# Designing a minibinder against a class III-fold aminotransferase

The target is the aminotransferase class III-fold pyridoxal phosphate-dependent enzyme of *Candidatus* Methylacidithermus pantelleriae.

Target sequence: MPEKGRLLLERLVGLASRFSILRAPRGLGLLAGVDVVDNNGRADPQKAIQIAKRLLERGLVLVPSGVKGSSLSFCPPLTIRRKELQWALEELERVLGSMA

Starting binder, 79 residues: SKLIRINIPGDDDDHVAFIMIADPSNPEEDMKQFIKAAKEEKKEIKKDKSLSKKERKKRLRTIRNLIRNAKKLKEAVKQ

Predicted complex (target, then binder):
């Protein structure tokens, strides 16, 4: 069902509106992503690594994507449970809040 | 800790998302296991005769970028 993809994208849009280090939320089905940027809107791979490191310390493996390594991409399996997806997004929100 | 599967894009041919057990107390080992699984997926992409040349090139580019970035993250958690 596309509801999980809609949930994922809606949550990423909400996070990008609240946290200025995120930009360009986007998605198609369960493939979704967002860019990590500095105060000038430029790609910030160091910040993306910091986010990924803190997520890993919380038990979520989310490796930065793209040639620059400055995007966060969500490519969960089609069988991901809603609770697992919600948990991952909550952990991301907590990490972003701790860095704001 | 919760277990989150990582789905490497293989959008139309059942290439398997693999399950990563994330141990918050041992992030370097978590990254070693992720990189190992990504390298195995790279081998499967190379072997998959059902992929068009264009689709194989796209998937190889994606998995190579993923492996490179995973190695950077692994280095970051060592420090």
């Amino acid at each position: 069902m596309p509801e999980k993809g809609r949930l994922l994208l809606e949550r990423l849009v909400g996070l990008a509106s609240r946290f200025s280090i995120l930009r360009a939320p986007r998605g198609l089905g369960l493939l979704a992503g967002v860019d990590v940027v500095d105060n000038n809107g430029r790609a910030d791979p160091q910040k993306a690594i910091q986010i990924a490191k803190r997520l890993l310390e919380r038990g979520l493996v989310l490796v930065p994507s793209g040639v620059k390594g400055s995007s966060l991409s969500f490519c969960p399996p089609l069988t991901i449970r809603r609770k697992e997806l919600q948990w991952a997004l909550e952990e991301l929100e907590r990490v972003l809040g701790s860095m704001a | 800790s919760k277990l989150i599967r990582i789905n490497i894009p293989g959008d139309d041919d059942d290439h398997v998302a693999f399950i990563m057990i994330a141990d918050p107390s041992n992030p370097e080992e978590d990254m070693k296991q992720f990189i190992k699984a990504a390298k195995e997926e790279k081998k499967e992409i190379k072997k998959d005769k059902s992929l068009s040349k264009k689709e194989r090139k796209k998937r190889l580019r994606t998995i190579r970028n993923l492996i490179r970035n995973a190695k950077k993250l692994k280095e970051a958690v060592k420090q």

All structures and effects on binding described here come from computation, not experiment.

## Helix 2 and the target's V63–V67 stretch

Step 1. Our model estimates that N7->F/N65->S/N69->K diminishes binding. Binder N69, in helix 2, hydrogen-bonds to the backbone of target P64 and G66; lysine keeps only the bond to G66. In the binder's long N-terminal loop, phenylalanine at 7 reaches target C75 but cannot make asparagine's side-chain bond to the P76 backbone. Position 65 has little contact to lose. Some nonpolar contacts appear elsewhere, but the lost hydrogen bonds, including one from binder R68 to target V67, may outweigh them. The starting design remains the incumbent, the best so far.

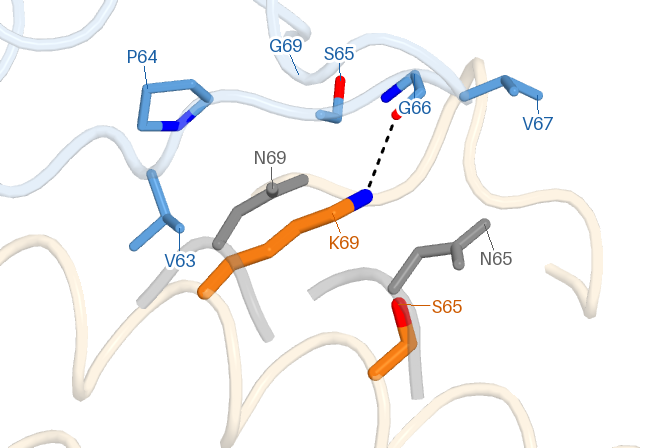
N69->K and N65->S near target V63 to V67, with old side chains in gray, new ones in orange and target residues in blue. The close-ups each come from a single predicted structure, whose polar contacts are dashed; the text follows the consensus of the predictions, so the two can differ.

Step 2. On the matter of K2->L/A70->V/Q79->M, predicted binding suffers greatly. The model cannot place this variant reliably, so there are no new contacts to read. In the incumbent, binder K2 lies against target W87, A70 sits on target V63, and Q79 grazes target K53. A branched valine could crowd the spot that alanine fits, but the other edits may also matter.

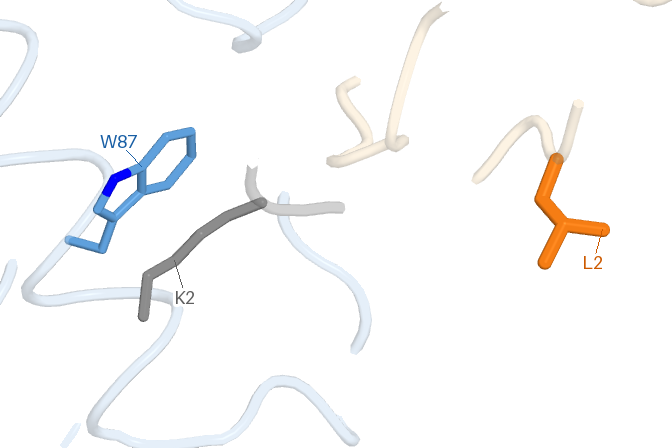
K2->L beside target W87, with the variant laid onto the earlier design's pose.

Step 3. The computed verdict on K2->E/A17->I/L66->N is reduced binding. Isoleucine at 17 gains contact with target C75, but glutamate at 2 leaves target W87, and asparagine at 66 only brushes the target V63 that leucine covered. Binder F34 also loses target V61. A polar amide is a poor partner for valine, so thinner nonpolar packing is a plausible cause. The incumbent stays.

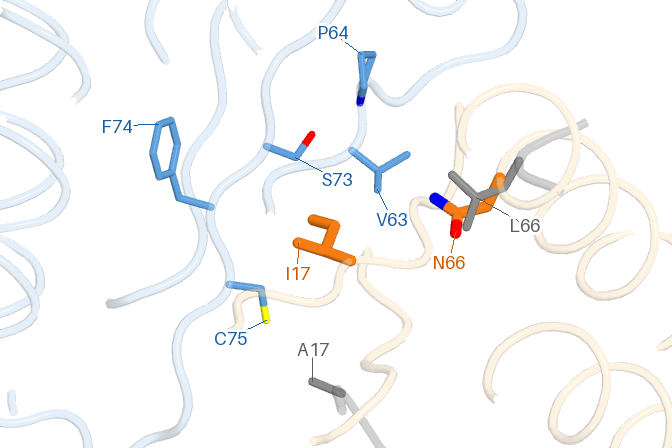
A17->I and L66->N near target V63, P64 and C75, with the old binder laid onto the new pose.

## The binder loop beside target G59

Step 4. P9->Q/D14->E/A22->G appears, in the model, to improve binding to the target. Binder A22 only skimmed target G59 and V61, whereas G22 makes a backbone-to-backbone hydrogen bond with G59. Glycine has no side chain and allows unusual backbone angles, which may let the chains approach. Q9 gives up proline's contact with target C75, and E14 just reaches target L31. The new bond is an attractive explanation, though not an isolated one. All three edits carry forward in a new incumbent.

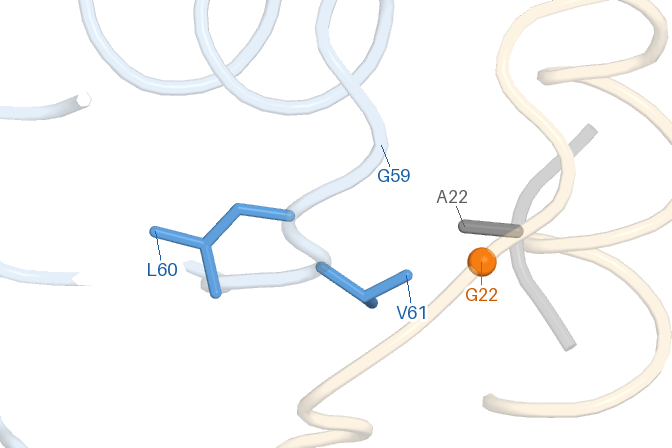
A22->G alongside target G59, L60 and V61.

Step 5. F18->I/I19->Q/L73->N — predicted call: much worse. No dependable complex emerges. Binder F18 and I19 touch the target only lightly at this stage, but L73 in helix 2 lies across target I49, A52, K53, L56 and V63. Asparagine would put a polar group on that largely nonpolar patch, making it the likeliest culprit. The edits are dropped.

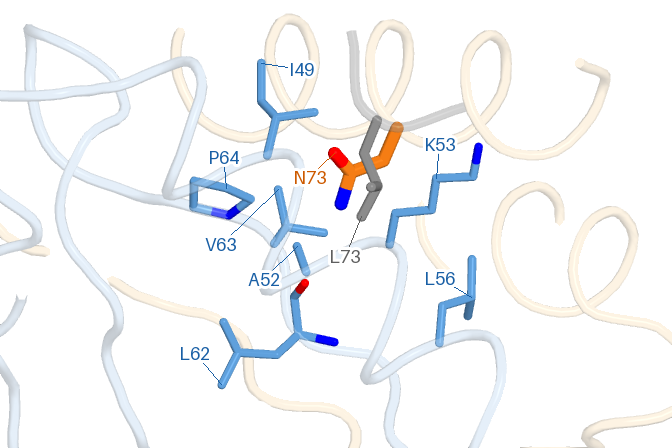
L73->N among target I49, A52, K53, L56 and V63.

Step 6. Our model estimates that I4->F/I21->R/V77->A boosts binding. The contacts do not explain the gain: binder position 4 has no lasting partner before or after, while 21 and 77 stay at the margins. Arginine suits the neighborhood of acidic target E84, but no salt bridge is seen here. This variant becomes the incumbent.

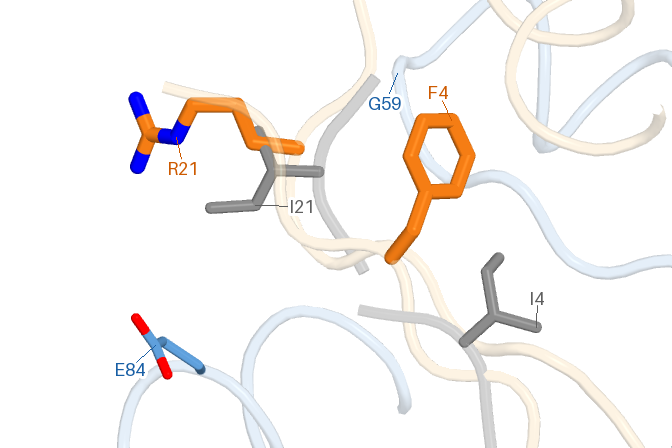
I21->R and I4->F, shown with target G59 and E84.

## The pocket around target F74 and I80

Step 7. On the matter of D13->F/V16->Q/F18->I/L73->W, predicted binding suffers badly. The model finds no convincing arrangement for the pair. In the current incumbent, binder F18 occupies a nonpolar pocket formed by target L60, F74, P76, I80 and A88, and V16 rests on target C75; D13 has no regular partner. Isoleucine changes the shape offered to the pocket, glutamine makes 16 polar, and tryptophan may be too bulky for the L73 site.

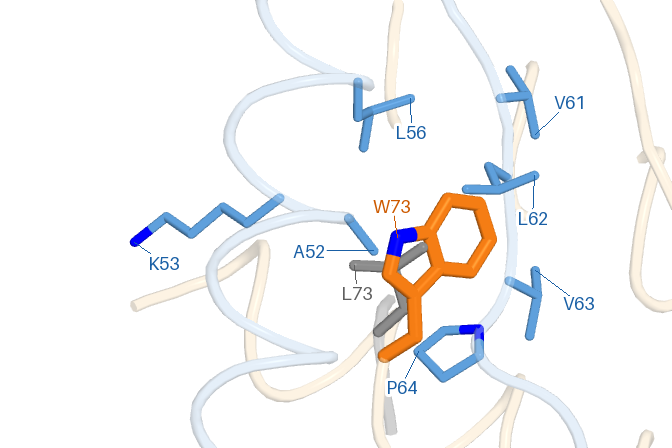
L73->W facing target A52, K53, L56 and V63.

Step 8. The computed verdict on F18->H/G22->R/L73->P/A76->S is sharply reduced binding. Again the binder cannot be placed with confidence. Histidine brings polarity to the pocket, arginine adds bulk where binder G22 meets target G59, and proline tends to break a helix. That could also disturb the backbone hydrogen bond from binder position 76 to target K53. The blame cannot be apportioned.

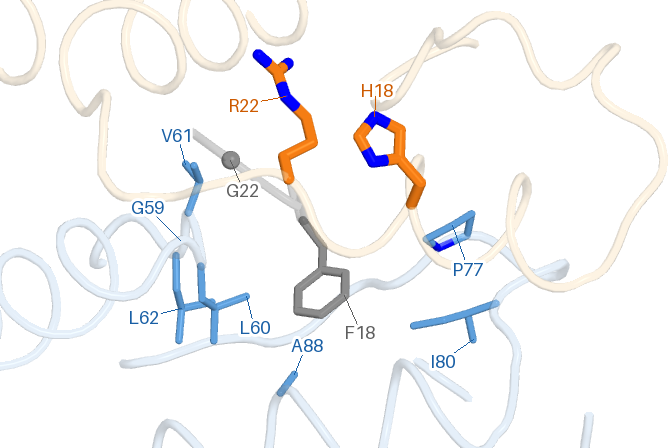
F18->H and G22->R near target G59, L60, I80 and A88, with the variant laid onto the earlier design's pose.

Step 9. E14->Q/A17->S/A77->I appears to have essentially no effect on predicted binding. Binder E14 has a salt bridge with target R26 in the incumbent, and neutral glutamine loses it. In exchange, S17 hydrogen-bonds to the backbone of target V63 and C75, and I77 meets target L56. With binder L73 also slipping off target V63, gains and losses may cancel. The incumbent is kept.

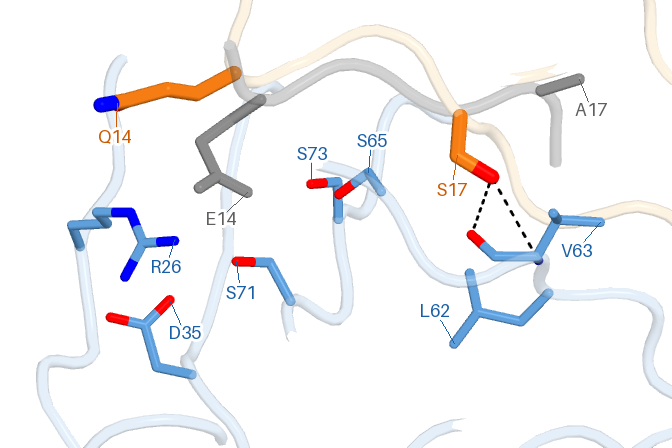
A17->S and E14->Q near target R26, V63 and S73.

Step 10. F18->Y/L66->M/A70->P — predicted call: much worse. The model gives no trustworthy complex. Tyrosine adds a hydroxyl to the ring in the nonpolar pocket, while the other edits alter binder residues that cover target V63. Proline within helix 2 is a particular suspect, so this step cannot settle whether the pocket tolerates tyrosine.

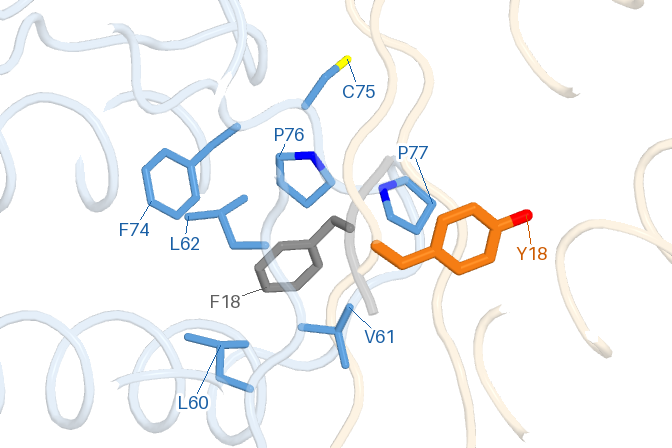
F18->Y beside target L60, F74 and P76.

## The binder helices over target L56 and V63

Step 11. Our model estimates that N7->Y/M31->F/A77->I greatly diminishes binding. The contacts change surprisingly little: binder 7 still meets target C75, 31 in helix 1 still meets target L56, and I77 adds contact with L56. The bond from binder A76 to target K53 disappears, but it also did so with A77->I in step 9, at no net cost. Suspicion therefore falls on the new aromatic rings, which may keep their partners yet fit poorly.

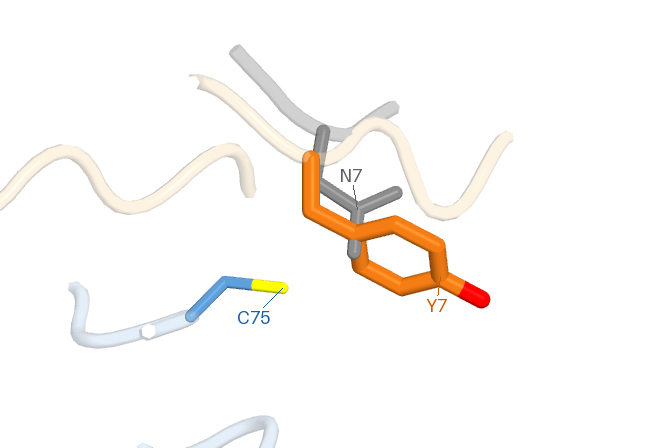
N7->Y next to target C75.

Step 12. On the matter of M20->I/G22->S/N69->Q/L73->A, predicted binding suffers severely. No reliable placement is found, and every edited residue had a job. Binder M20 lay against target I80, E84 and W87, G22 bonded to target G59, and N69 bonded to the backbone of target P64 and G66. Glutamine's extra length may misplace that amide, and alanine would leave much of the L73 site empty.

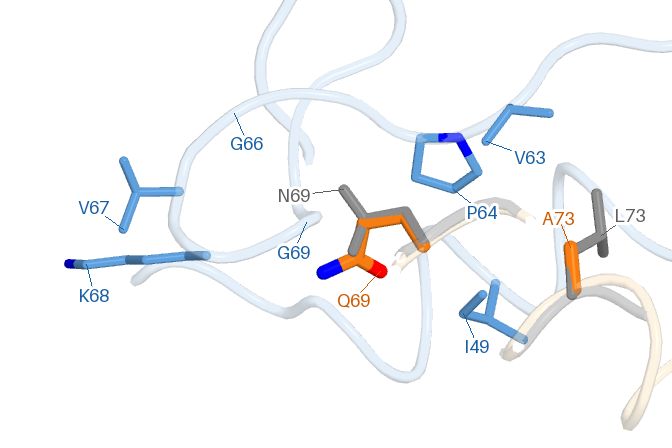
N69->Q and L73->A near target I49, V63, P64 and G66, with the variant laid onto the earlier design's pose.

Step 13. The computed verdict on R5->L/P27->R/L66->D is greatly reduced binding. Leucine at 5 loses arginine's contact with target P77. R27, in helix 1, keeps target L56 and adds E57. Aspartate at 66 hardly reaches target V63, echoing asparagine in step 3 and suggesting that this valine needs nonpolar cover. The incumbent still dates from step 6.

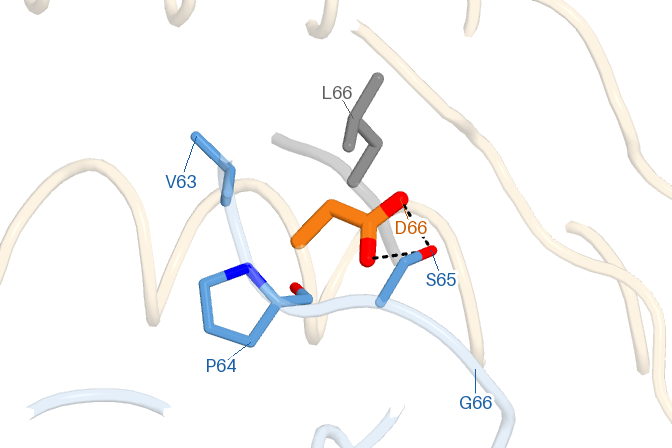
L66->D beside target V63 to G66.

## The loop along target V61 and the helix 2 face

Step 14. H15->G/A17->G/F18->T/M20->Q appears, by prediction, to improve binding to the target. Binder position 18 leaves the pocket, 20 leaves target I80, E84 and W87, and the glycines make only faint contact around target C75. However, binder I19 now occupies the pocket, against target F74, P76, I80 and A88, and Q20 forms a backbone-to-backbone hydrogen bond with target V61. Binder F4 also reaches V61, and Q9 reaches C75.

The loop seems to have shifted, perhaps helped by the glycines. The pocket evidently need not be filled by phenylalanine, or from position 18. All four edits carry forward together in the new incumbent.

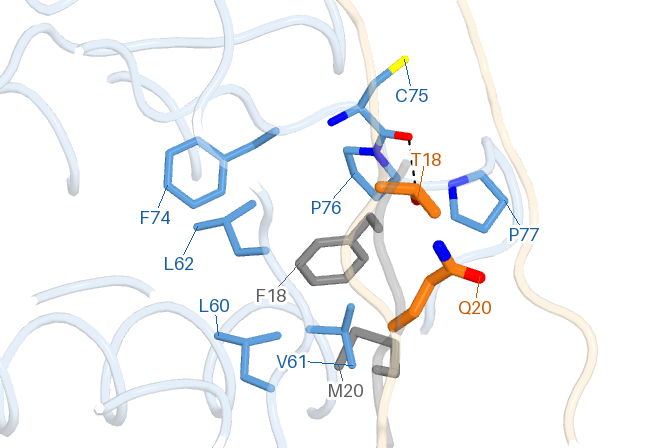
F18->T and M20->Q near target L60, V61, F74 and P76.

Step 15. Q20->E/L73->F/A76->Q — predicted call: much worse. Binder E20 keeps the backbone bond to target V61, and F73 keeps leucine's partners while adding target P64. Q76 trades the bond to target K53 for contact with I49. Elsewhere, binder L66 loses target V63, R68 loses target V67, and the incumbent's salt bridge from R21 to target E84 breaks. Larger side chains may unseat helix 2, at a cost that new hydrogen bonds from binder R5 and N7 do not repay.

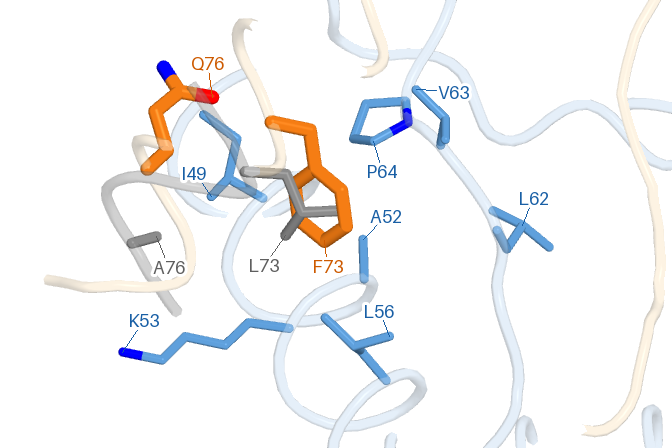
L73->F and A76->Q against target I49, A52, K53, L56 and V63.

Step 16. Our model estimates that A70->L/K72->E/L73->V strongly diminishes binding. Binder L70 still meets target V63, and 72 stays peripheral. The shorter V73 touches target I49, A52 and P64 but loses K53, L56 and V63. More bulk at 70 with less at 73 may tilt the helix, and the loop's salt bridge to target E84 goes too. None of these edits is kept.

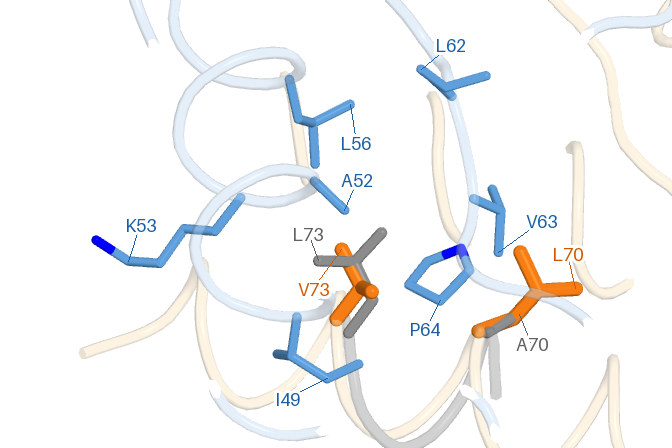
L73->V and A70->L near target I49, A52, L56, V63 and P64.

## The loop around target C75 and R26

Step 17. On the matter of R5->F/G17->L/R21->V, predicted binding suffers. Binder F5 settles on target P77, and L17 gains target L62, V63 and S73 plus a backbone bond with C75. Valine at 21, however, cannot reproduce arginine's salt bridge with target E84 or its reach along W87. Binder F4 and Q9 also lose their partners. These losses apparently outweigh the added contact, and the incumbent holds.

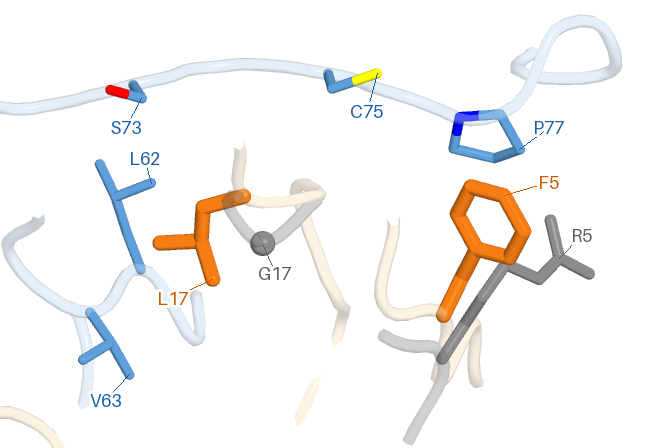
G17->L and R5->F near target L62, V63, S73, C75 and P77.

Step 18. The computed verdict on N7->L/D13->G/G15->Y is essentially unchanged binding. Binder L7 keeps target C75, G13 loses target G66, and Y15 finds new nonpolar surface on target L28, L31 and A32. The salt bridge from binder E14 to target R26 is lost without net cost, as in step 9, so it seems replaceable. The edits are not adopted.

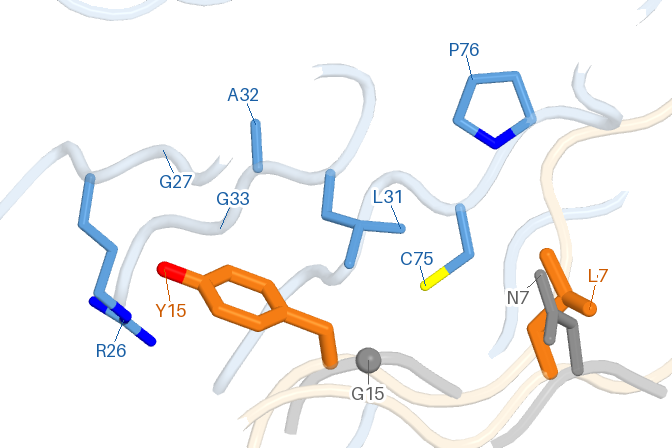
G15->Y and N7->L near target R26, L31, A32 and C75.

Step 19. D13->L/P27->W/L73->M appears, in the model, to impair binding to the target severely. Binder L13 leaves target G66, and W27 retains proline's contact with target L56. M73 remains on the nonpolar patch but exchanges target K53 for L62. The links from binder A76 to target K53 and from R21 to target E84 both vanish. Even a similarly sized replacement may disturb the fit at 73, although the bulky tryptophan could equally be responsible.

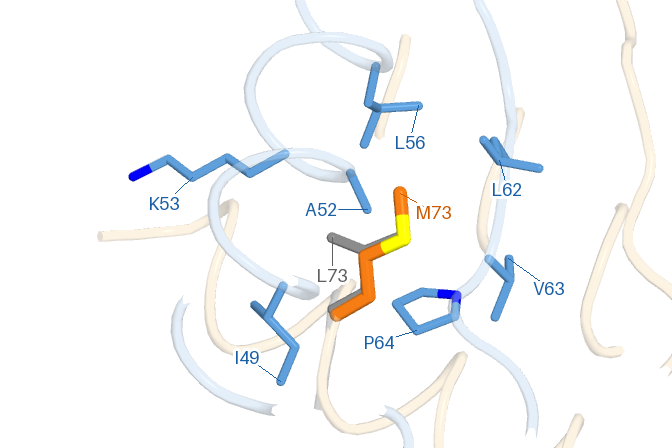
L73->M among target A52, K53, L56, L62 and V63.

## The whole interface

The best design is the incumbent from step 14, which combines P9->Q/D14->E/A22->G, I4->F/I21->R/V77->A and H15->G/A17->G/F18->T/M20->Q. It is predicted to bind far better than the starting design, and its interface is modelled with confidence.

Final binder: SKLFRINIQGDDDEGVGTIQRGDPSNPEEDMKQFIKAAKEEKKEIKKDKSLSKKERKKRLRTIRNLIRNAKKLKEAAKQ

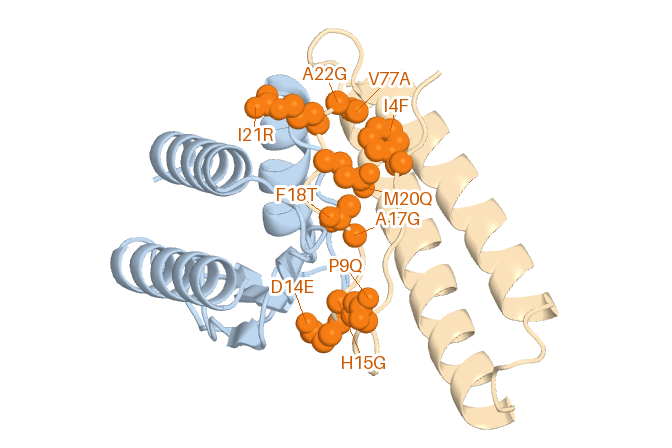
The final complex, with the target in pale blue, the binder in pale orange and side chains that differ from the start as orange spheres.

On the helices, the predictions favor close nonpolar cover of target A52, L56, V61 and V63. Binder L73 is central: every variant replacing it is predicted to be far worse, whether the substitute is polar, smaller, larger or similar in size, although each carries other edits. Around it, the favored arrangement is leucine at 66, a small alanine at 70 and F34 over target V63, with P27 and M31 on target L56. Binder N69 and R68 supply hydrogen bonds to the target's exposed backbone between P64 and V67.

In the loop, the predictions favor backbone pairing from binder positions 20 and 22 to target V61 and G59, with glycine at 22. They also favor a nonpolar side chain, here I19, in the pocket of target F74, P76, I80 and A88, and a long, positive R21 beside target E84 and W87. The loop's contacts with target R26 and C75 look more negotiable.

The predictions argue against polar residues at binder position 66, proline within helix 2, and extra bulk at 22, 27, 31 or 70, though all these inferences come from combined edits. Added contact is no reliable guide: what this target appears to want is a binder that preserves the helical fit and the loop's backbone bonds together.